A phenylalanine sits on a strand of this target, a CopG family transcriptional regulator from Gordonia, where the strand meets neighboring helices. A 68-residue minibinder is modelled against this site. All structures and binding outcomes here are computed; none is measured.

Target sequence: MSDTDDRPTLRFNVTISPLDHKKLKQAALDVGTPAAVLARTLIQHGLDHIDDDAQLRASVEEAAAAERVRRREAARAGGRKGGGSNKKE

Starting binder: SNPTIEIGLKDKSPVKLKSAKSILIIADILAKGILKNAKKSGMSPEIAKVLAKAMLKGARELAKKAAQ

Predicted complex (target, then binder):
């Protein structure tokens, strides 16, 4: 879905224990940046260094390949669900 | 009632990076959370691994800069 938001994996939720949440909030205060904003920065910075880390690059390529397979299988399942009767006609 | 943190990957914002240890603490907590919660977020395990690894790599690099 490439409408106004053209990155489909743009937002995701992380659920953590209340104890970890308290530690996270204190650590964010120490850093001076909210945890969610810092997390975005850390991921982006790590991905910006993909050329420096062959294992990370391989993991990205594997995830892209697996995602193509999942999307193809989901489209098939939807098509099968839509017309999966084979008992007549 | 487990707390939930929403992480958006759209644009970079200027950020403060004052504490090397706390950067690493945040990365560890959230990377583990990503891996544990991939299904609930509609995220494949492979993508969750990439995000967790990227977060930890980014944290190590930026924590080095914060310590300088």
């Amino acid at each position: 879905m490439s409408d106004t938001d053209d990155r489909p994996t743009l937002r995701f939720n992380v659920t953590i224990s209340p104890l970890d949440h308290k530690k996270l909030k204190q650590a964010a205060l120490d850093v001076g940046t909210p945890a969610a904003v810092l997390a975005r920065t850390l991921i982006q910075h790590g991905l910006d260094h993909i050329d420096d880390d062959a294992q990370l690059r391989a993991s990205v390529e594997e995830a892209a390949a697996a995602e193509r397979v999942r999307r193809r299988e989901a489209a098939r399942a939807g098509g099968r669900k839509g017309g999966g009767s084979n008992k007549k006609e | 009632s487990n707390p939930t943190i929403e992480i958006g990957l759209k644009d970079k914002s200027p950020v403060k990076l004052k504490s090397a240890k706390s950067i690493l603490i945040i990365a560890d907590i959230l990377a583990k959370g990503i891996l544990k919660n991939a299904k609930k977020s509609g995220m494949s395990p492979e993508i969750a691994k990439v995000l967790a690894k990227a977060m930890l790599k980014g944290a190590r690099e930026l924590a080095k800069k914060a310590a300088q």

The binder pairs a short strand with the target strand carrying that phenylalanine, F12, and lays two helices across the surrounding surface. The starting binder serves as the working design until another improves on it. Replacements are always in the binder.

Is a design with T4→L and L62→A an upgrade or a downgrade? A predicted downgrade. Leucine keeps position 4 against target N13 but cannot supply threonine's hydrogen bond to target T15. Alanine hardly reaches target L42 and H45, which the leucine at 62 covers. Either loss could matter.

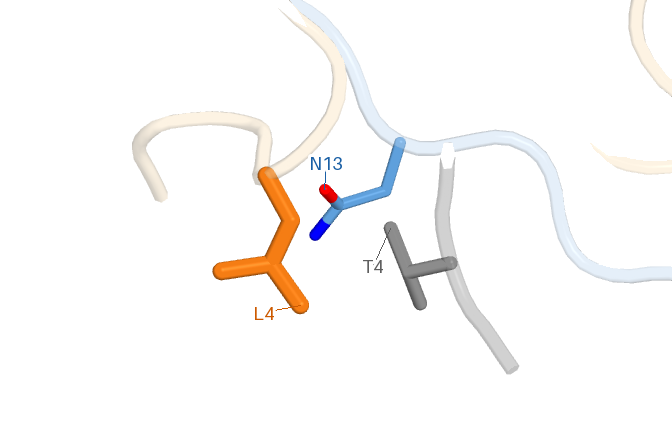
T4→L near target N13, with the old binder overlaid; old side chains are gray, new ones orange and target residues blue. These views use one predicted model apiece and draw its polar contacts as dashes; the text counts only contacts that most of the models share.

Could I7→V with K16→M raise affinity? No, predicted binding weakens. Valine preserves the contacts with target F12 and A39 and adds R40. The loop may be the problem: position 16 loses its backbone hydrogen bond to target T33, and binder K18 lets go of target V31.

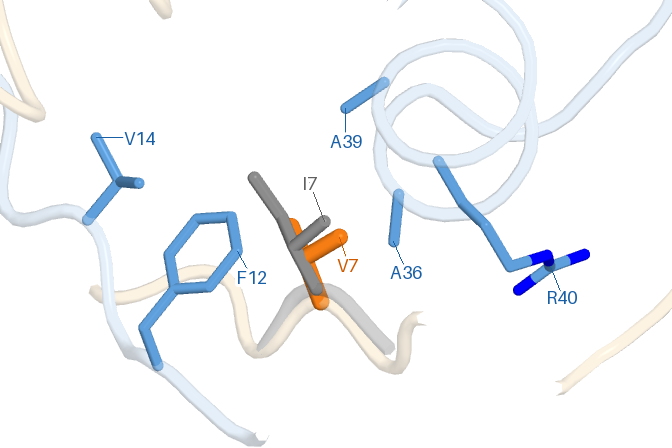
I7→V among target F12, A39 and R40.

What effect do N2→D, I5→L, L9→A and L62→F have on binding? A negative one, in the model. F62 adds target T41 to its contacts, but positions 2, 5 and 9 all disengage. I5 and L9 provide both backbone pairing and nonpolar packing, so their loss probably outweighs that gain.

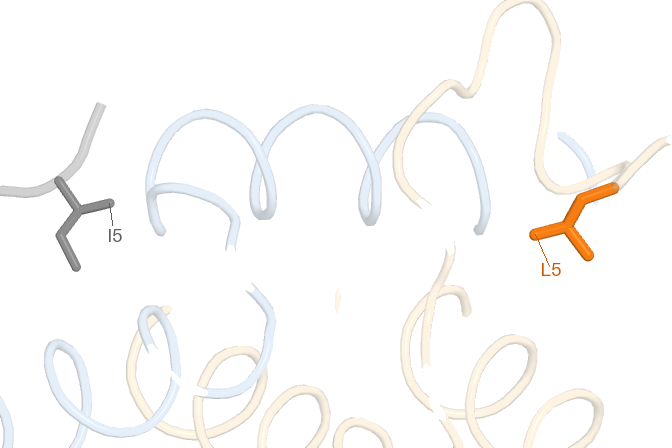
I5→L with the old binder overlaid and no target residue near enough to draw.

Does a design with D11→W, A27→W, S44→D and K65→L bind more tightly or more loosely than the working design? Far more loosely, by prediction, with no reliable placement on the target. The original D11 backbone hydrogen-bonds to target R40, and A27 lies near target L42. Tryptophans may be too bulky there, though no replacement is tested alone.

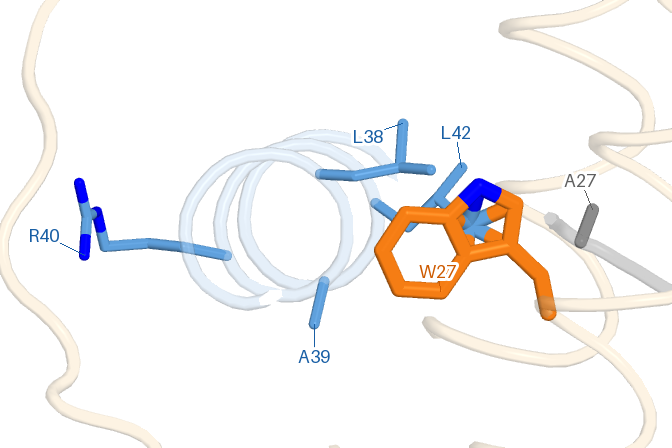
A27→W near target L38, A39, R40 and L42.

Do E46→I, V50→R, A59→R and K65→S make an upgrade or a downgrade? A large computed downgrade, and the binding mode becomes uncertain. Isoleucine cannot form E46's salt bridge with target R70. Long, charged arginines also replace small residues resting on target S59 and V60 (position 50) and L42 (position 59), plausibly disrupting the helix's fit.

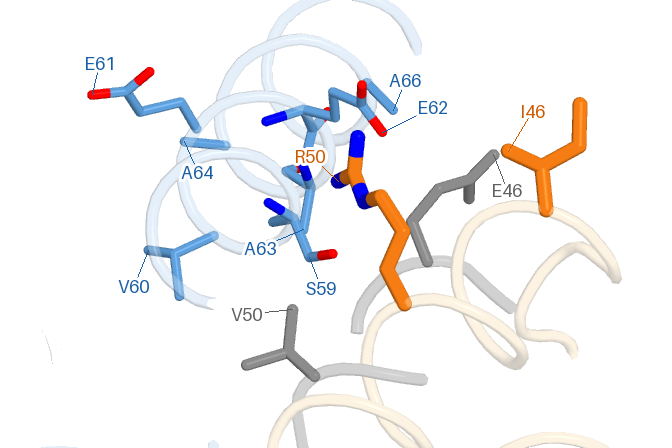
V50→R and E46→I overlaid on the earlier pose, near target S59, V60, A63 and A66.

Could I7→V, K10→T, K57→E and A59→D strengthen binding? No, it is expected to fall sharply, and no dependable complex emerges. Glutamate at 57 would face target D53, turning a salt bridge into repulsion, while aspartate at 59 would put charge against target L42. Both are reasonable suspects.

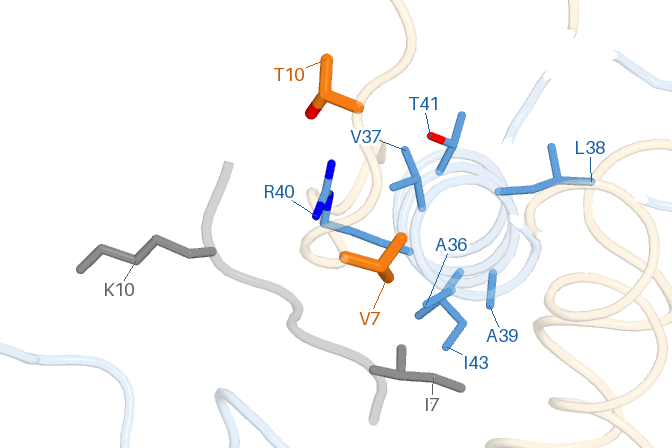
I7→V and K10→T overlaid on the earlier pose, near target A39, R40 and I43.

How do S19→Y, I34→M, E46→Y and V50→M affect binding? Very negatively, the model suggests, as it cannot settle on a pose. The original residues meet target D30, F12, R70 and V60, respectively. Longer or bulkier side chains might crowd several patches at once, but the cause remains open.

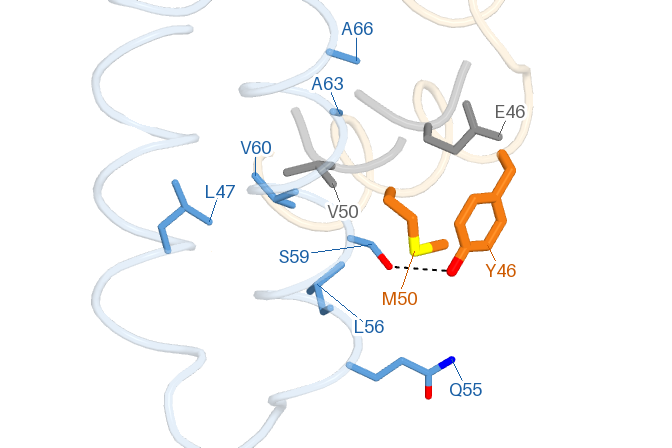
V50→M and E46→Y near target S59, V60, A63 and A66.

Is binding tighter or looser with E6→N, G8→D, K40→D and K65→R? Tighter, as predicted. N6 gives up the salt bridge to target R11 and hydrogen-bonds to target N13, while D8 takes over the bridge. Binder D11 also gains one with target R40. D40 makes no lasting contact, and R65 only grazes target H45. Better polar pairing around the strand probably helps, despite losing the bonds from binder T4 to target T15 and binder K57 to target D53. All four replacements enter the working design.

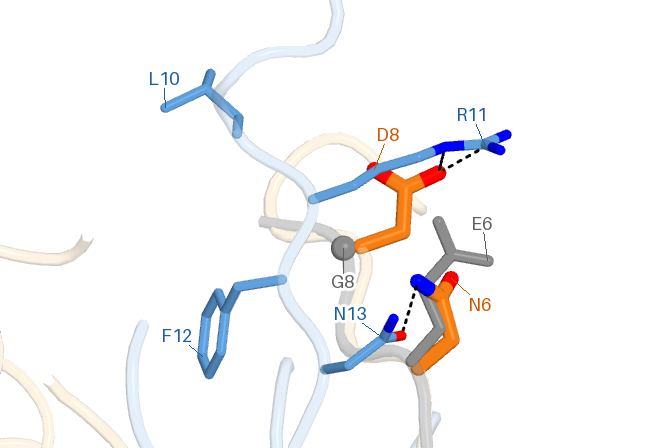
E6→N and G8→D beside target R11, F12 and N13.

Is adding K12→R and K53→L an upgrade or a downgrade? A predicted upgrade. The lysine at 12 only brushes target R40, whereas arginine lies against target Q44 and forms a salt bridge with target D48. Position 53 trades a hydrogen bond to target S59 for packing on target Q55. Either could contribute, and both join the working design.

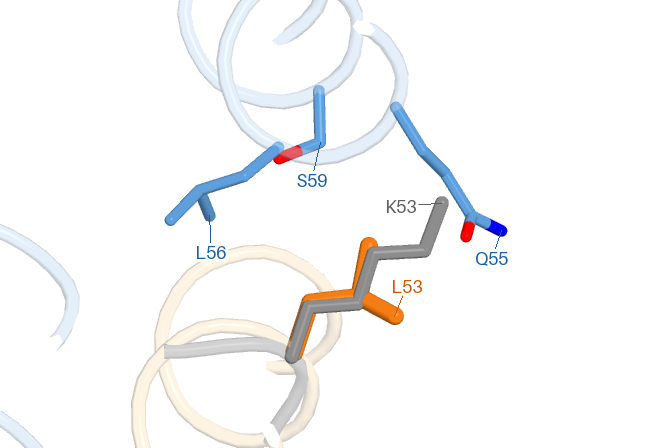
K53→L near target Q55, L56 and S59.

Could P3→F with T4→V improve affinity? No, modelled affinity drops. The strand slips by two residues: F3 takes over binder I5's backbone bond to target V14, and binder S1 takes position 3's bond to target I16. V4 meets target R11 instead of T15. This new register appears less favorable.

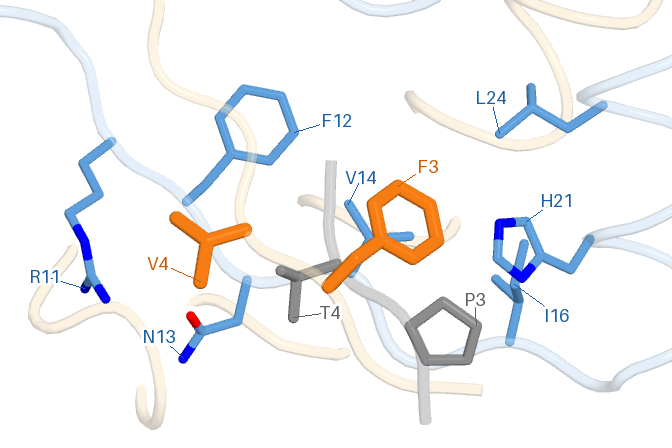
P3→F and T4→V near target R11, V14, I16 and H21, with the old binder overlaid.

What is the impact of I29→T with A54→L? Strongly negative, in the prediction. T29 still touches target D20 and L24, while L54 keeps target I43, G46 and L47 and exchanges L56 for V60. These contacts alone do not explain such a drop. Leucine may wedge the surfaces apart, or threonine may be too polar for L24; elsewhere, binder I34 leaves target F12.

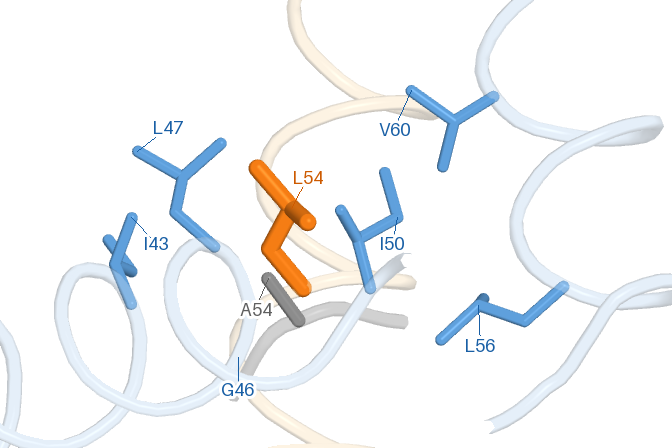
A54→L among target I43, G46, L47, L56 and V60.

Does a design with P3→Y and V50→L hold the target more tightly or more loosely? More loosely, the model says. Tyrosine keeps proline's contacts with target I16, P18 and H21, and leucine swaps target S59 for L47. Binder I5 loses target L24 and binder N6 its hydrogen bond to target R11, so the strand may sit less well.

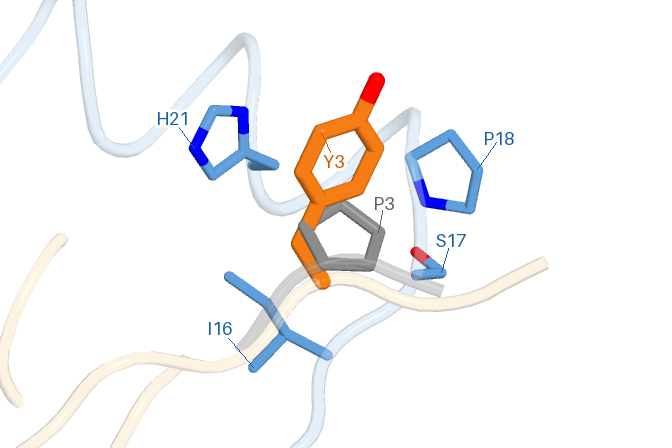
P3→Y beside target I16, P18 and H21.

Are P3→V, R12→K, K16→T and R65→K an upgrade or a downgrade? Neither; predicted binding stays about level, and the working design stands. V3 loses target P18 but keeps its backbone bond to target I16, and T16 keeps its own to target T33. K65 leaves target H45, and K12 gives up target Q44 and D48. The D48 salt bridge therefore looks dispensable, unless another replacement compensates.

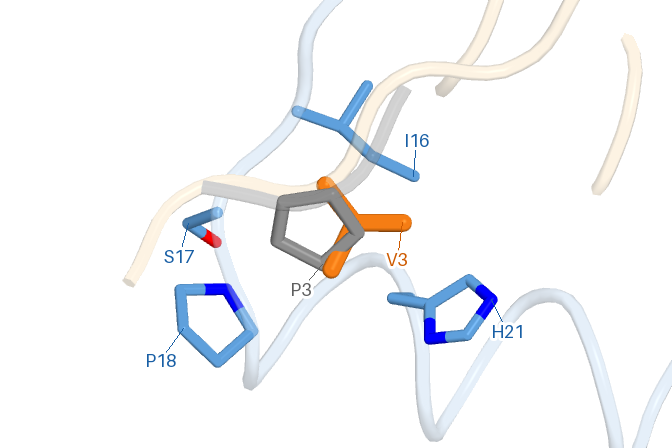
P3→V beside target I16, P18 and H21.

Could I5→K, I7→M, S19→N and L53→F boost binding? No, computed binding falls steeply and the pose shifts. Positions 5 and 7 lose their strand pairing and packing, N19 loosens from target D30 and V31, and F53 moves from target Q55 to L56 and S59. Lysine seems a poor match for the nonpolar spot between target L24 and A36.

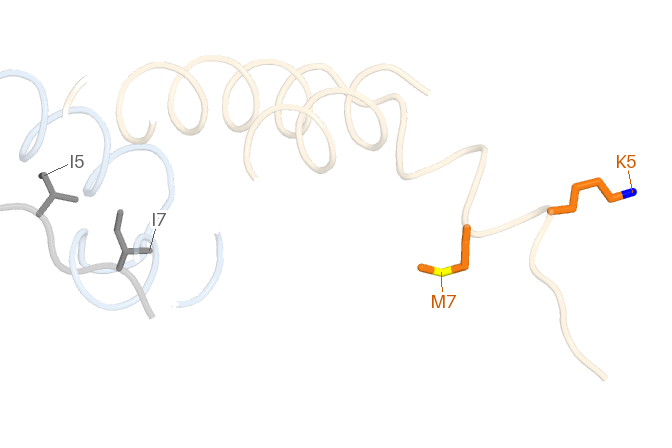
I7→M and I5→K with the old binder overlaid and no target residue near enough to draw.

How would you describe the effect of I7→E, K16→Q, S22→D and V50→L? Severely negative, by prediction, leaving no trustworthy pose. Glutamate would bury charge against target F12 and A39. Aspartate at 22 would likely repel target D30, to which serine hydrogen-bonds.

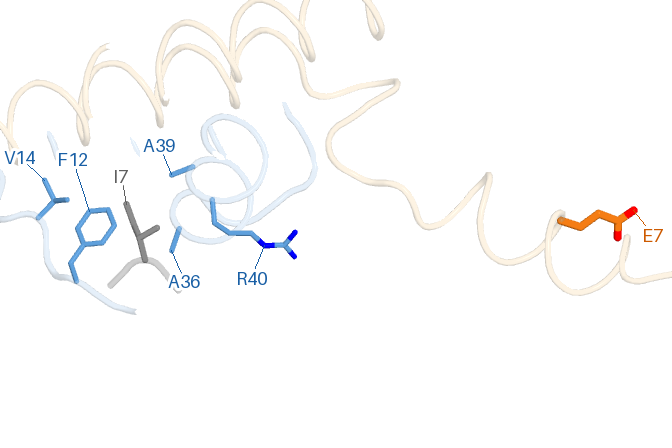
I7→E overlaid on the earlier pose, among target F12, V14, A39 and R40.

Is binding tighter or looser with I29→V and V50→M? Looser, in the model. V29 retains target D20 and L24. M50 keeps target S59 and V60, adding A63 and a backbone hydrogen bond to S59, although binder K49 loses its contact there. The contacts offer no clear explanation.

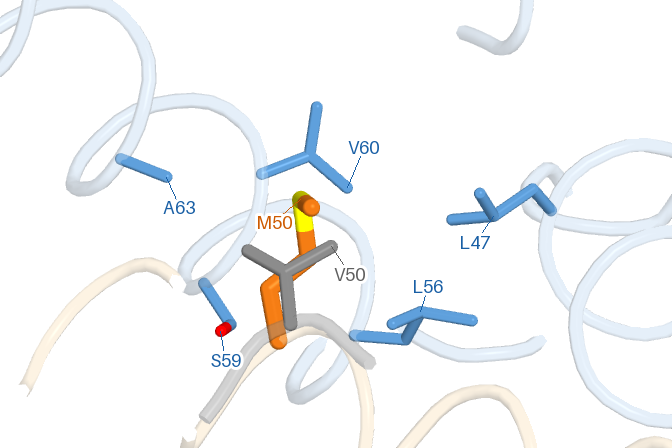
V50→M near target S59, V60 and A63.

The best design overall carries E6→N, G8→D, K12→R, K40→D, K53→L and K65→R. It is predicted to bind far better than the start, with a confidently modelled interface.

Final binder: SNPTINIDLKDRSPVKLKSAKSILIIADILAKGILKNAKDSGMSPEIAKVLALAMLKGARELAKRAAQ

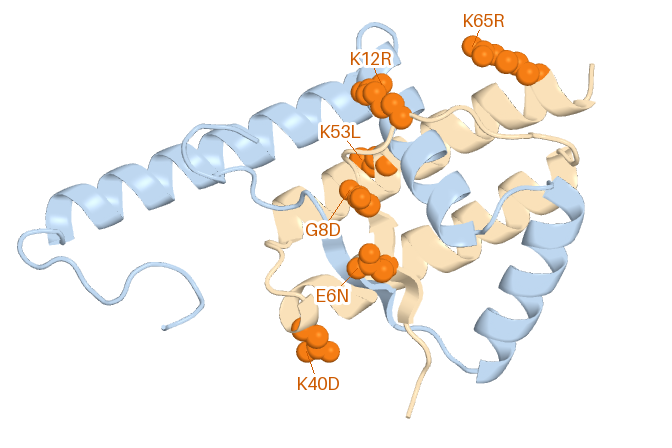
The final complex, with the target pale blue, the binder pale orange and changed side chains as orange spheres.

The predictions favor a binder strand held in register along target L10 to I16, with nonpolar I5, I7 and L9 covering target L24, F12, A39 and I43. They favor polar partners beside it: binder N6 and D8 for target N13 and R11, and binder D11 for target R40. The loop does best with its backbone bonds to target T33 and V31 intact.

On the helices, the favored design keeps binder I29 on target L24, I34 on target F12 and L62 on target L42, with compact V50, A54 and A59. Binder positions 3, 12, 16 and 65 appear to tolerate modest changes. The predictions argue against aromatics at 3, larger residues at 50 or 54, charge at 5, 7 or 59, and acids facing target D30 or D53. Because every replacement comes with others, these preferences are inferences from combinations.